Student: A tyrosine sits beside a patch of isoleucines and leucines on this target, an NAD(P)-binding domain-containing protein from Lonsdalea britannica. The binder is a nanobody.

The target sequence is: MTKHISLVGVGVLGKAIALRLRQCQYTLSLYNRTASKAEALTGSGVHAVSSLSQLLTRKAPIILICLTDAQATKTLFCTPEIKNKLEECQPLIVNISTIGPQDSQHMEAFFQRHGAHYVEAPFPGAPKARAPANWLAG

The starting nanobody is: QVQLVESGGGLVQPGGSLRLSCVASGFTISDYVMNWFRQAPGKEREFVAGVLRALDLTYYADSVKGRFTVSRDDAKNTVYLQMNSLKPEDTGVYYCKRISLSTGENLWGQGTQVTVSS

In silico complex, binder last:
Amino acid sequence: MTKHISLVGVGVLGKAIALRLRQCQYTLSLYNRTASKAEALTGSGVHAVSSLSQLLTRKAPIILICLTDAQATKTLFCTPEIKNKLEECQPLIVNISTIGPQDSQHMEAFFQRHGAHYVEAPFPGAPKARAPANWLAG
Amino acid sequence: QVQLVESGGGLVQPGGSLRLSCVASGFTISDYVMNWFRQAPGKEREFVAGVLRALDLTYYADSVKGRFTVSRDDAKNTVYLQMNSLKPEDTGVYYCKRISLSTGENLWGQGTQVTVSS
């Protein structure tokens, strides 16, 4: 049985995370607004999906978010279809990107209201958080 | 056979510290995501802290950041929660949760009571 993680956002940071998880032999579902970035990583347990709805259909228990635009993230998740899938799957949402404190509070409230748990774990060097030095080694 | 057993709870004054342990039996914690949750009376269980080993990532609810530290000892098959600067709002039953990334199934421990009171 293969370990599943889903990833939203395949920019510089998201790509690095996807490659690390692939090296650890995880099954990955990748979504990116610019589909070619996710598709470039496909193969051997790495799957690019064309929508967040398709991503959630994979039912990974953990969804990583690597987006820098909090409003785009809210818009992406705030549809009736996505709300229903969140309530069904109840995933842990881990936002690795740095976002503003008001946007962070709004996002936490949204996910918790729909049965998901939301946490922020900024990548090392984030402006307002101290991350362990061993993040960089990983 | 497969279980999680939490311990280390108790009564402590505000500002005090406790260290919770979650001992796993019947499986190896290194193969799973291990989280801590808590439940105050009359409330839903809420996330507290967790570890995602593949990325060497620890993560915390905003309410406990800077005060709580999650860690693990693979040799003892145990996850820890060091709780410092405790507040009455931290009162509740603390649960260890195992998440299978392979099946999506969750395993909960039976919990340990933490009471922060004068």
């Amino acid at each position: 049985m293969t370990k599943h993680i889903s990833l939203v956002g395949v920019g510089v940071l998201g790509k690095a995370i996807a490659l690390r998880l692939r090296q650890c032999q995880y099954t990955l579902s990748l979504y990116n607004r610019t589909a070619s970035k996710a598709e470039a990583l496909t193969g051997s347990g790495v799957h690019a999906v064309s929508s967040l709805s398709q991503l959630l259909t994979r039912k990974a228990p953990i969804i990583l978010i690597c987006l820098t635009d909090a409003q785009a993230t809210k818009t992406l998740f705030c549809t009736p279809e996505i709300k229903n899938k969140l309530e069904e799957c109840q995933p842990l949402i881990v936002n690795i990107s740095t976002i503003g404190p008001q946007d962070s509070q709004h996002m936490e409230a949204f996910f918790q209201r729909h049965g998901a748990h939301y946490v922020e774990a900024p990548f090392p060097g984030a402006p307002k958080a101290r991350a362990p030095a061993n993040w960089l080694a990983g | 056979q497969v279980q999680l057993v939490e311990s280390g709870g108790g009564l402590v004054q505000p500002g005090g510290s406790l260290r919770l342990s979650c001992v796993a039996s019947g499986f190896t914690i290194s193969d799973y995501v291990m989280n801590w949750f808590r439940q105050a009376p009359g409330k839903e269980r809420e996330f507290v802290a967790g570890v995602l080993r593949a990325l060497d990532l620890t993560y915390y609810a905003d309410s406990v950041k800077g005060r709580f530290t999650v860690s693990r000892d693979d040799a003892k098959n145990t996850v820890y929660l060091q709780m410092n600067s405790l507040k009455p709002e931290d009162t509740g039953v603390y649960y260890c949760k195992r998440i299978s990334l392979s099946t999506g199934e969750n395993l909960w421990g039976q919990g340990t009571q933490v009471t922060v009171s004068s």

How do they meet?

Tutor: Every structure and outcome here is a computed prediction, not a measurement. Numbering runs sequentially along each chain, without an antibody scheme. That target tyrosine, Tyr26, touches the binder's CDR2 and CDR3 loops. CDR2 also covers target Ile5 and Leu21, CDR3 lies along the target's N-terminus and Pro61, and two framework phenylalanines rest on target His117.

Student: Take Asp31→Asn with Leu57→Pro. Asp31 in CDR1 grazes target Lys3, and Leu57 in CDR2 rests on target Ala121. Briefly, the effect on binding?

Tutor: It is predicted to be greatly impaired, with no reliable bound arrangement. Proline restricts the backbone and may distort CDR2, though the substitutions aren't separated.

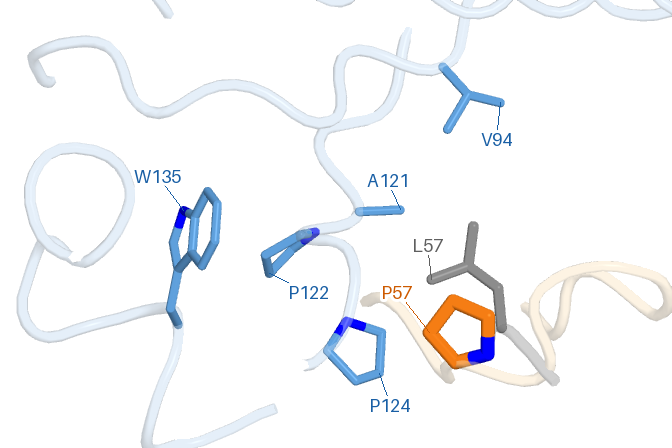
Leu57→Pro near target Ala121 and Pro122, with the old side chain gray, the new one orange and target residues blue. Throughout, dashed lines are the polar contacts of just the one model drawn; the text goes by what most predictions agree on, which may be fewer bonds.

Student: Does Leu57→Pro with Thr103→Arg weaken or strengthen binding? Thr103 in CDR3 touches target Met1.

Tutor: It weakens predicted binding sharply, again leaving no trustworthy pose. The shared proline is the likelier cause.

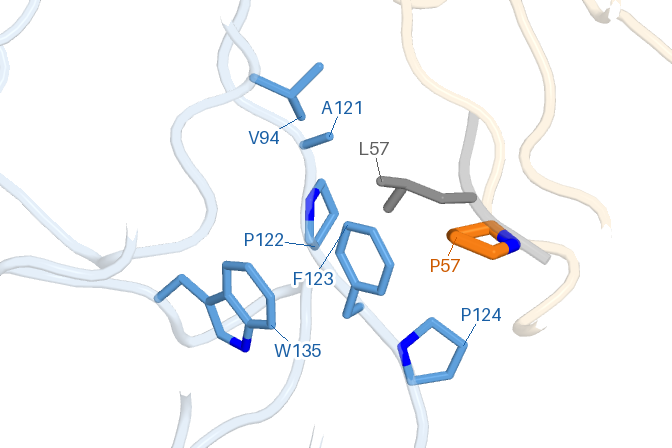
Leu57→Pro beside target Ala121, Phe123 and Pro124.

Student: In CDR3, Ser100 skims target Pro61 and Ser102 touches target Met1. If built, would a Ser100→Asp, Ser102→Glu mutant beat the working design?

Tutor: Probably not; they're predicted to be even, so the starting sequence stays. Glu102 hydrogen-bonds to the backbone of target Met1 and reaches Thr2, but binder Thr103 loses Met1. The gain and loss may cancel.

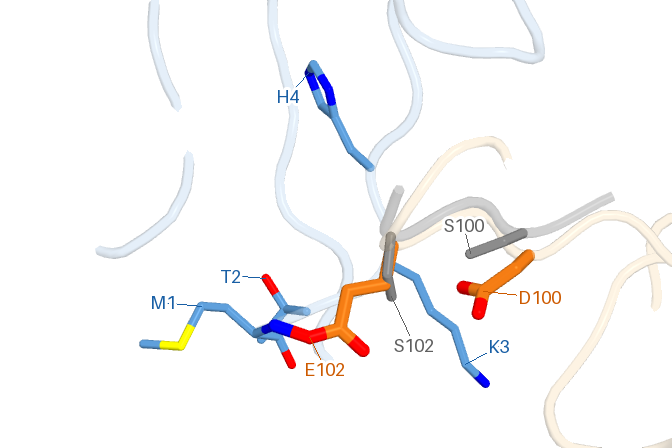
Ser102→Glu and Ser100→Asp with target Met1 through His4.

Student: What do Leu52→Ile and Thr58→Ile in CDR2 do to affinity? Leu52 lies against target Ile5, and Thr58 grazes target Ala121.

Tutor: They lower the predicted affinity. Ile52 trades target Ile5 for Ile62, Ile58 adds nothing, and binder Leu55 loses target Arg20. At position 52, a side chain that branches next to the backbone may fit poorly.

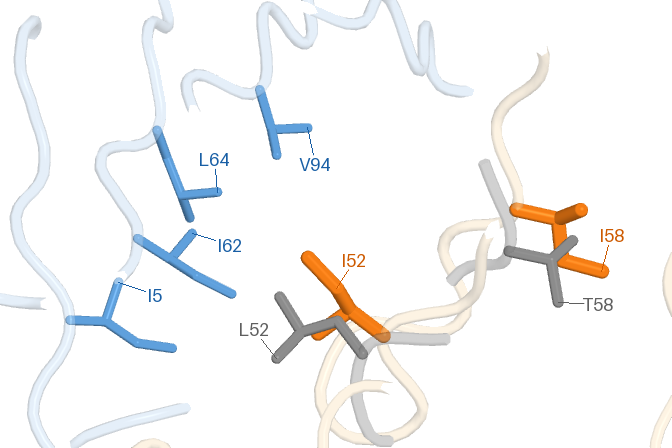
Leu52→Ile and Thr58→Ile with target Ile5, Ile62 and Leu64.

Student: Does Leu52→Trp with Gly104→Asn strengthen the hold? Gly104, in CDR3, only brushes target Pro61.

Tutor: No, modelled binding gets weaker. Trp52 spreads over target Ile5, Leu21, Ile62 and Leu64 and hydrogen-bonds to Tyr26, but Asn104 finds no stable partner. Binder Leu101 loses target Ile5 and Pro61, and binder Ser102 loses target Met1, so a loosened CDR3 may outweigh the ring's gains.

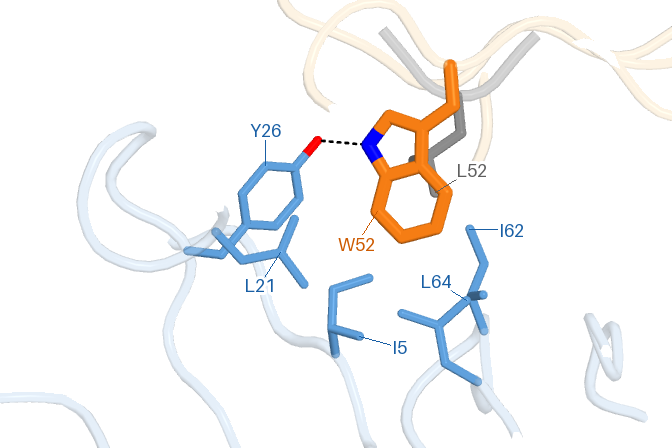
Leu52→Trp among target Ile5, Leu21, Tyr26, Ile62 and Leu64.

Student: Leu101 in CDR3 contacts target Lys3, Ile5, Tyr26, Pro61 and Ile62, and pairs backbones with His4. Evaluate Leu101→Tyr with Thr103→Met: better, worse or equivalent?

Tutor: Equivalent, by prediction, and not kept. Tyr101 lies along target Met1 through His4 and Pro61 without the backbone bond, while Met103 leaves target Met1 and skims Glu88 and Cys89. The ring's broad contact perhaps offsets those losses.

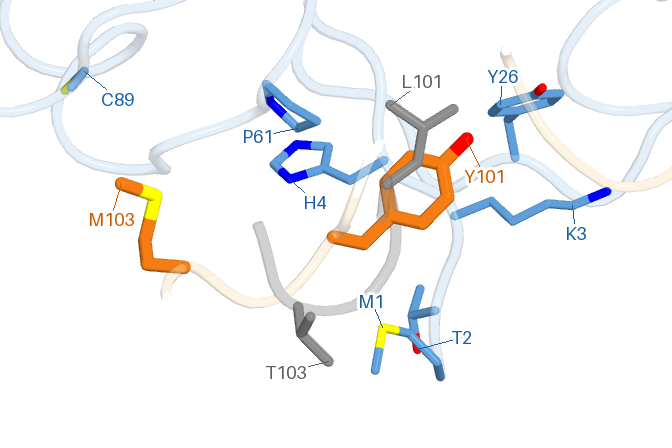
Leu101→Tyr and Thr103→Met with target Met1 through His4, Pro61 and Cys89.

Student: Leu55 in CDR2 nestles against target Ile17, Arg20 and Leu21. In short, Leu55→Thr with Gly104→Phe, and binding?

Tutor: Impaired, in the model. Phe104 gains target His4 and Arg58 through Pro61, but Thr55 hardly reaches the target, and binder Ala54 loses its backbone bond to target Arg20. Small, polar threonine probably covers that helix poorly, though the phenylalanine may also disturb binder Leu101, which loses contacts.

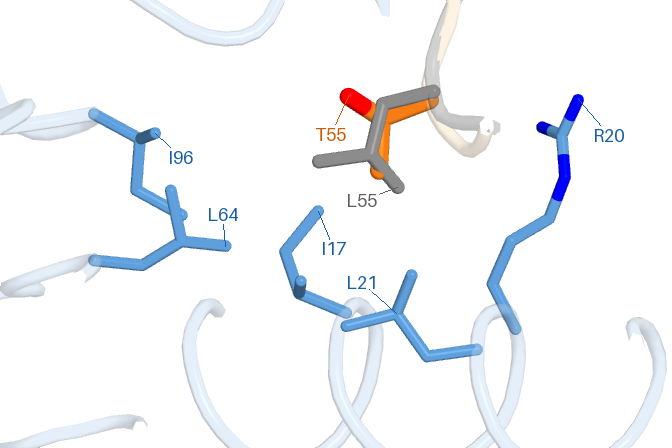
Leu55→Thr facing target Ile17, Arg20 and Leu21.

Student: Tyr59 in CDR2 covers target Leu92 and Val119. Does Tyr59→Ile with Leu57→Phe weaken or strengthen binding?

Tutor: It weakens computed binding greatly. Phe57 reaches target Ile96 and Ala121 through Pro124, and Ile59 meets target Val94, Val119 and Ala121. However, the nanobody shifts and its Leu52 leaves target Ile5. The new hydrophobic contacts seem to cost the overall fit.

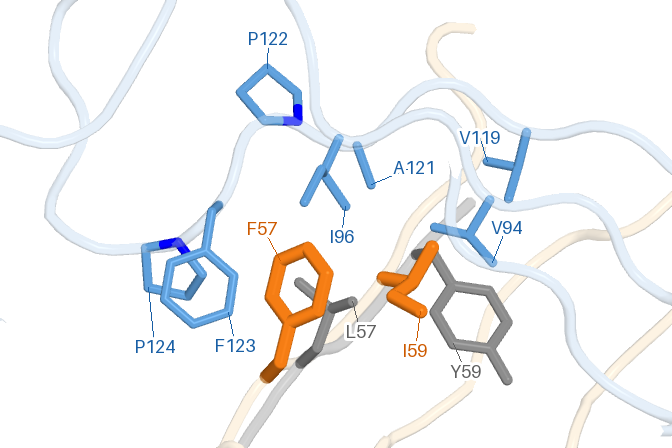
Leu57→Phe and Tyr59→Ile with target Val119, Ala121 and Phe123.

Student: Asn106 in CDR3 has no lasting target contact, and Leu52 still rests on target Ile5. Would a Leu52→Trp, Asn106→Gln mutant outdo the working design?

Tutor: Most likely, yes; it is predicted to bind better and becomes the working design. Trp52 spans target Ile5, Ile62 and Leu64, and the longer Gln106 reaches target Pro61. Binder Asp31 and Asp62 gain hydrogen bonds to target Lys3 and Ser104 respectively, although CDR2 releases target Ile17 and Arg20. Since Trp52 also appears in a losing mutant, its value seems to depend on its company.

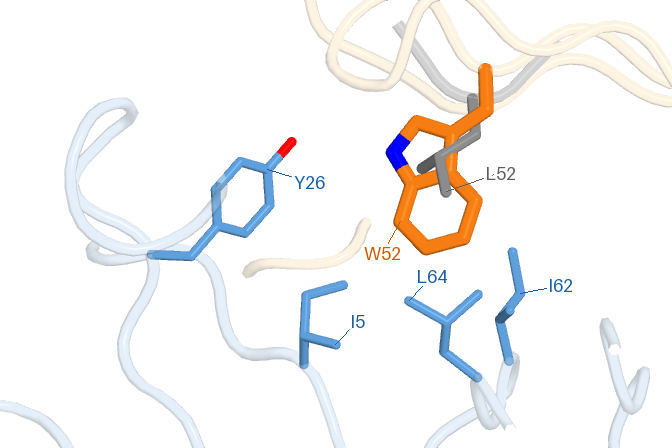
Leu52→Trp with target Ile5, Tyr26, Ile62 and Leu64.

Student: From there, what do Ser102→Glu and Gly104→Asn do to affinity? The serine touches target Met1, and the glycine grazes target Pro61.

Tutor: They raise the expected affinity, and both are carried forward. Glu102 lies along target Met1, Thr2 and Lys3, where negative charge may suit the lysine. Asn104 meets target Pro61 and hydrogen-bonds to the backbone of Arg58, while binder Trp52 gains a hydrogen bond to target Tyr26. Neither substitution brings a gain in its earlier pairing, so perhaps Gln106 now positions the loop for them.

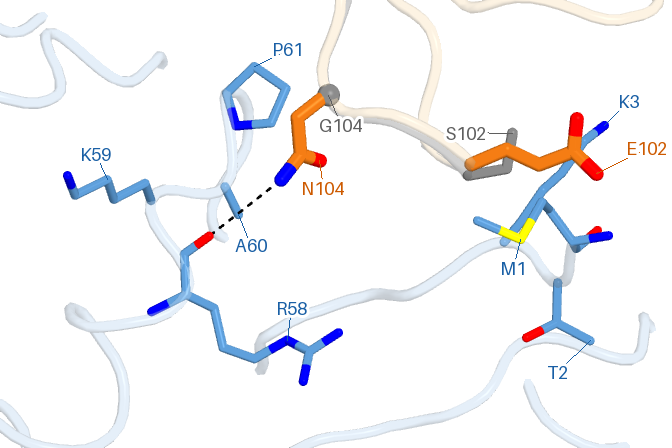
Ser102→Glu and Gly104→Asn with target Met1 through Lys3 and Arg58 through Pro61.

Student: Leu57 now rests on target Pro124, and Ile99 in CDR3 on target Pro61 and Ile62. Does Leu57→Pro with Ile99→Thr tighten the hold?

Tutor: No, predicted binding gets far weaker, with no dependable pose. That fits the other proline mutants, though a polar threonine against hydrophobic partners could contribute.

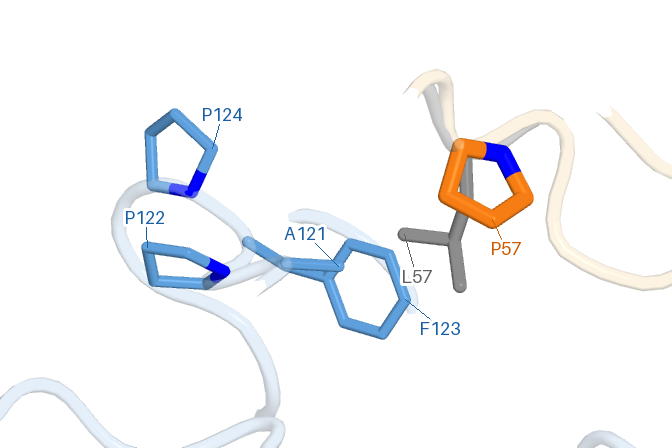
Leu57→Pro beside target Ala121 through Pro124.

Student: How do the reversions Trp52→Leu and Glu102→Ser rate? They remove the ring from target Tyr26 and its hydrophobic neighbours, and the glutamate from the target's N-terminus.

Tutor: As an equivalent binder in the prediction, so the working design stays. Leu52 keeps only target Leu64, but Ser102 hydrogen-bonds to the backbone of target Met1 and Thr2, and binder Leu55 regains target Ile17. These may compensate. This mutant differs from the start only by Asn104 and Gln106, which suggests that pair matters.

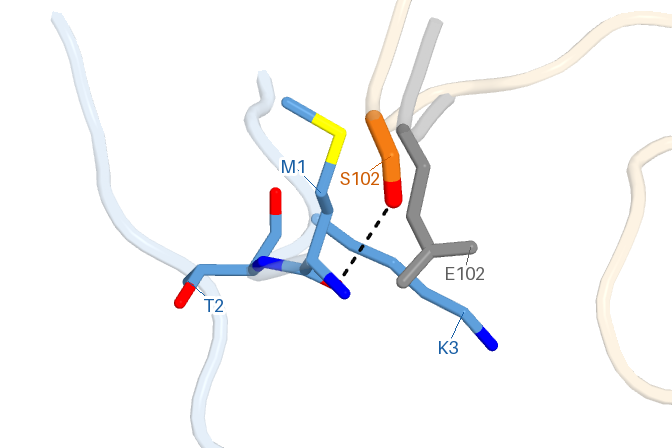
Glu102→Ser with target Met1, Thr2 and Lys3.

Student: Briefly, Glu102→Thr with Asn104→Lys, replacing the partners of the target's N-terminus and of its Arg58 and Pro61?

Tutor: Predicted binding is badly impaired. Thr102 keeps only target Met1, Lys104 has no settled contact, and binder Leu101 loses its backbone bond to target His4. A positive charge may be unwelcome near target Arg58 and Lys59.

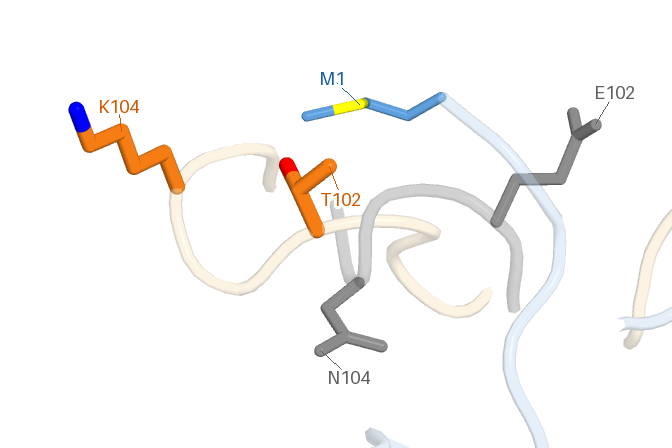
Glu102→Thr and Asn104→Lys with target Met1, the old binder overlaid on the new pose.

Student: Binder Tyr59 now lies over target Val119 and Ala121, and binder Ile99 still meets target Pro61 and Ile62. Does Tyr59→Thr with Ile99→Leu weaken or strengthen binding?

Tutor: It weakens expected binding severely, and the nanobody has no reliable placement, so no contacts explain the result. Threonine may be too small to cover the strand as the ring does, though leucine's different branching could also matter.

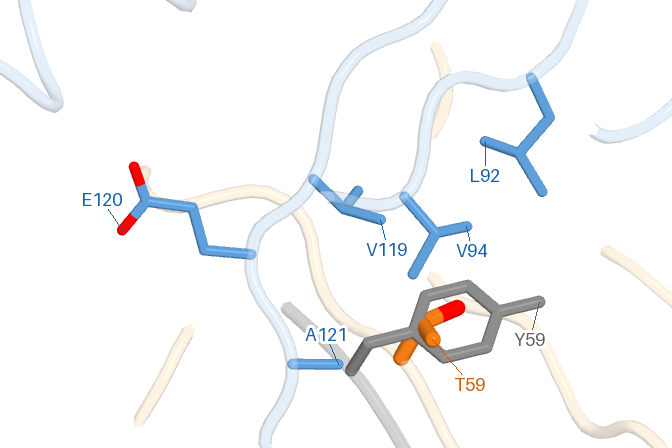
Tyr59→Thr near target Leu92, Val119 and Ala121.

Student: Trp52 hydrogen-bonds to target Tyr26, and Gln106 leans on target Pro61. If made, would a Trp52→Phe, Gln106→Asn mutant beat the working design?

Tutor: Probably not; in the model it falls far short. Phe52 touches target Tyr26 but cannot make that bond, Asn106 loses contact, and the pose shifts, breaking the backbone pairing with target His4. Since leucine at 52 is tolerated alongside Ser102, the shorter side chain at 106 is a plausible cause, though unproven.

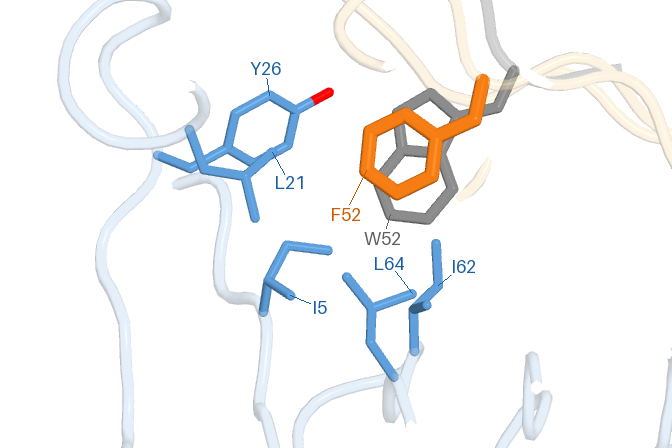
Trp52→Phe among target Ile5, Leu21, Tyr26 and Leu64.

Student: What does Tyr59→Ile with Leu101→Val do to affinity? Leu101 now touches target Lys3 and Tyr26 and still pairs backbones with His4.

Tutor: It lowers the computed affinity steeply, leaving no credible complex to inspect. Both new side chains are smaller and branch next to the backbone, so they may fail to reach their partners in two loops at once.

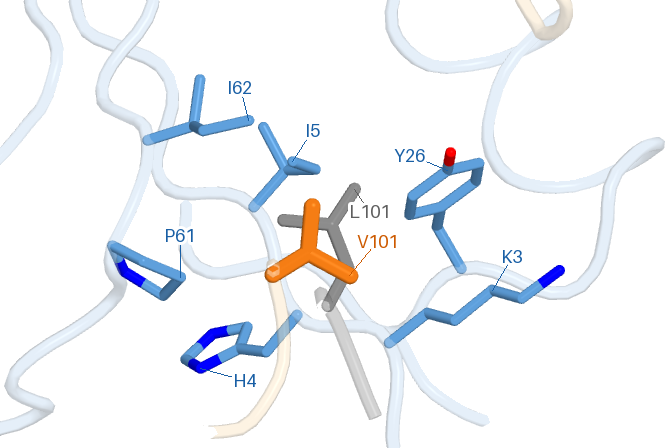
Leu101→Val near target Lys3, His4, Ile5 and Tyr26.

Student: Asn35 in CDR1 just brushes target Leu92. Is Asn35→Ile with Tyr59→Trp a better, worse or equivalent binder?

Tutor: A far worse binder, by prediction. Ile35 gains nothing, and Trp59 keeps target Val119 and Ala121. Binder Leu55 regains target Ile17 and Arg20, but binder Phe47, Leu57 and Asp62 lose target Leu92, Pro124 and Ser104 respectively. The larger ring may crowd its neighbours, though Ile35 could share the blame.

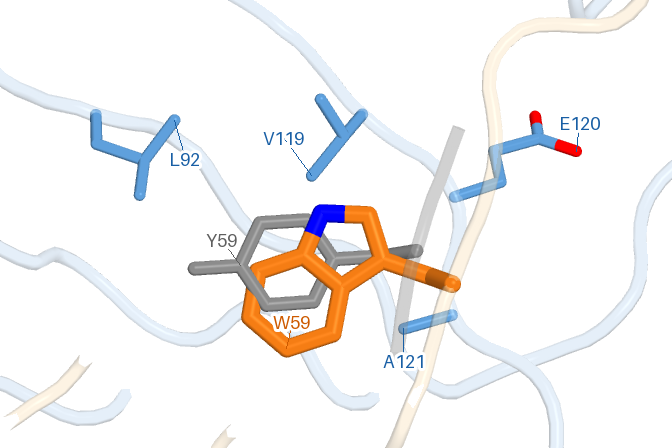
Tyr59→Trp with target Leu92, Val119 and Ala121.

Student: Which design comes out best overall?

Tutor: The one carrying Leu52→Trp, Ser102→Glu, Gly104→Asn and Asn106→Gln. It is predicted to bind far better than the start, with a confidently modelled interface.

Its sequence is: QVQLVESGGGLVQPGGSLRLSCVASGFTISDYVMNWFRQAPGKEREFVAGVWRALDLTYYADSVKGRFTVSRDDAKNTVYLQMNSLKPEDTGVYYCKRISLETNEQLWGQGTQVTVSS

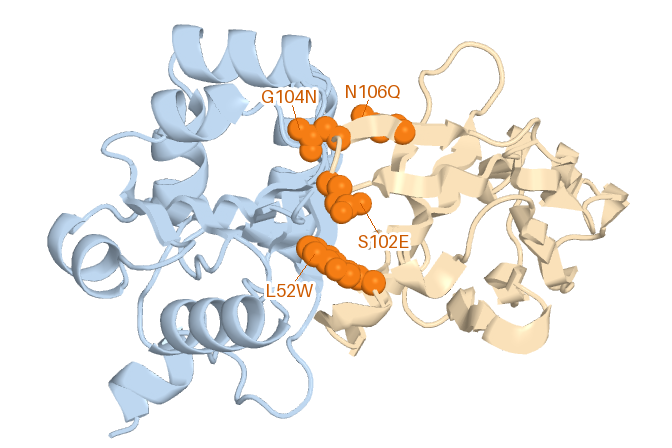
The whole final complex, with the target pale blue, the binder pale orange and the side chains that differ from the start as orange spheres.

Student: So what does this target want from a binder?

Tutor: The predictions favor a CDR3 that holds both the target's N-terminal stretch and its loop around Pro61. On the binder, that means hydrophobic Ile99, Leu101 pairing backbones with target His4, glutamate or serine at 102, and the neutral amides Asn104 and Gln106 together. In CDR2, they favor tryptophan or leucine at 52 for the hydrophobic patch beside target Tyr26, leucines at 55 and 57, and tyrosine at 59 over target Val119.

They disfavor proline at binder position 57, threonine at 55, lysine at 104, and isoleucine, threonine or tryptophan at 59, though each comes paired with another substitution, so individual blame is an inference. Extra contacts from a bulky side chain seem to help only when the rest of the interface stays seated.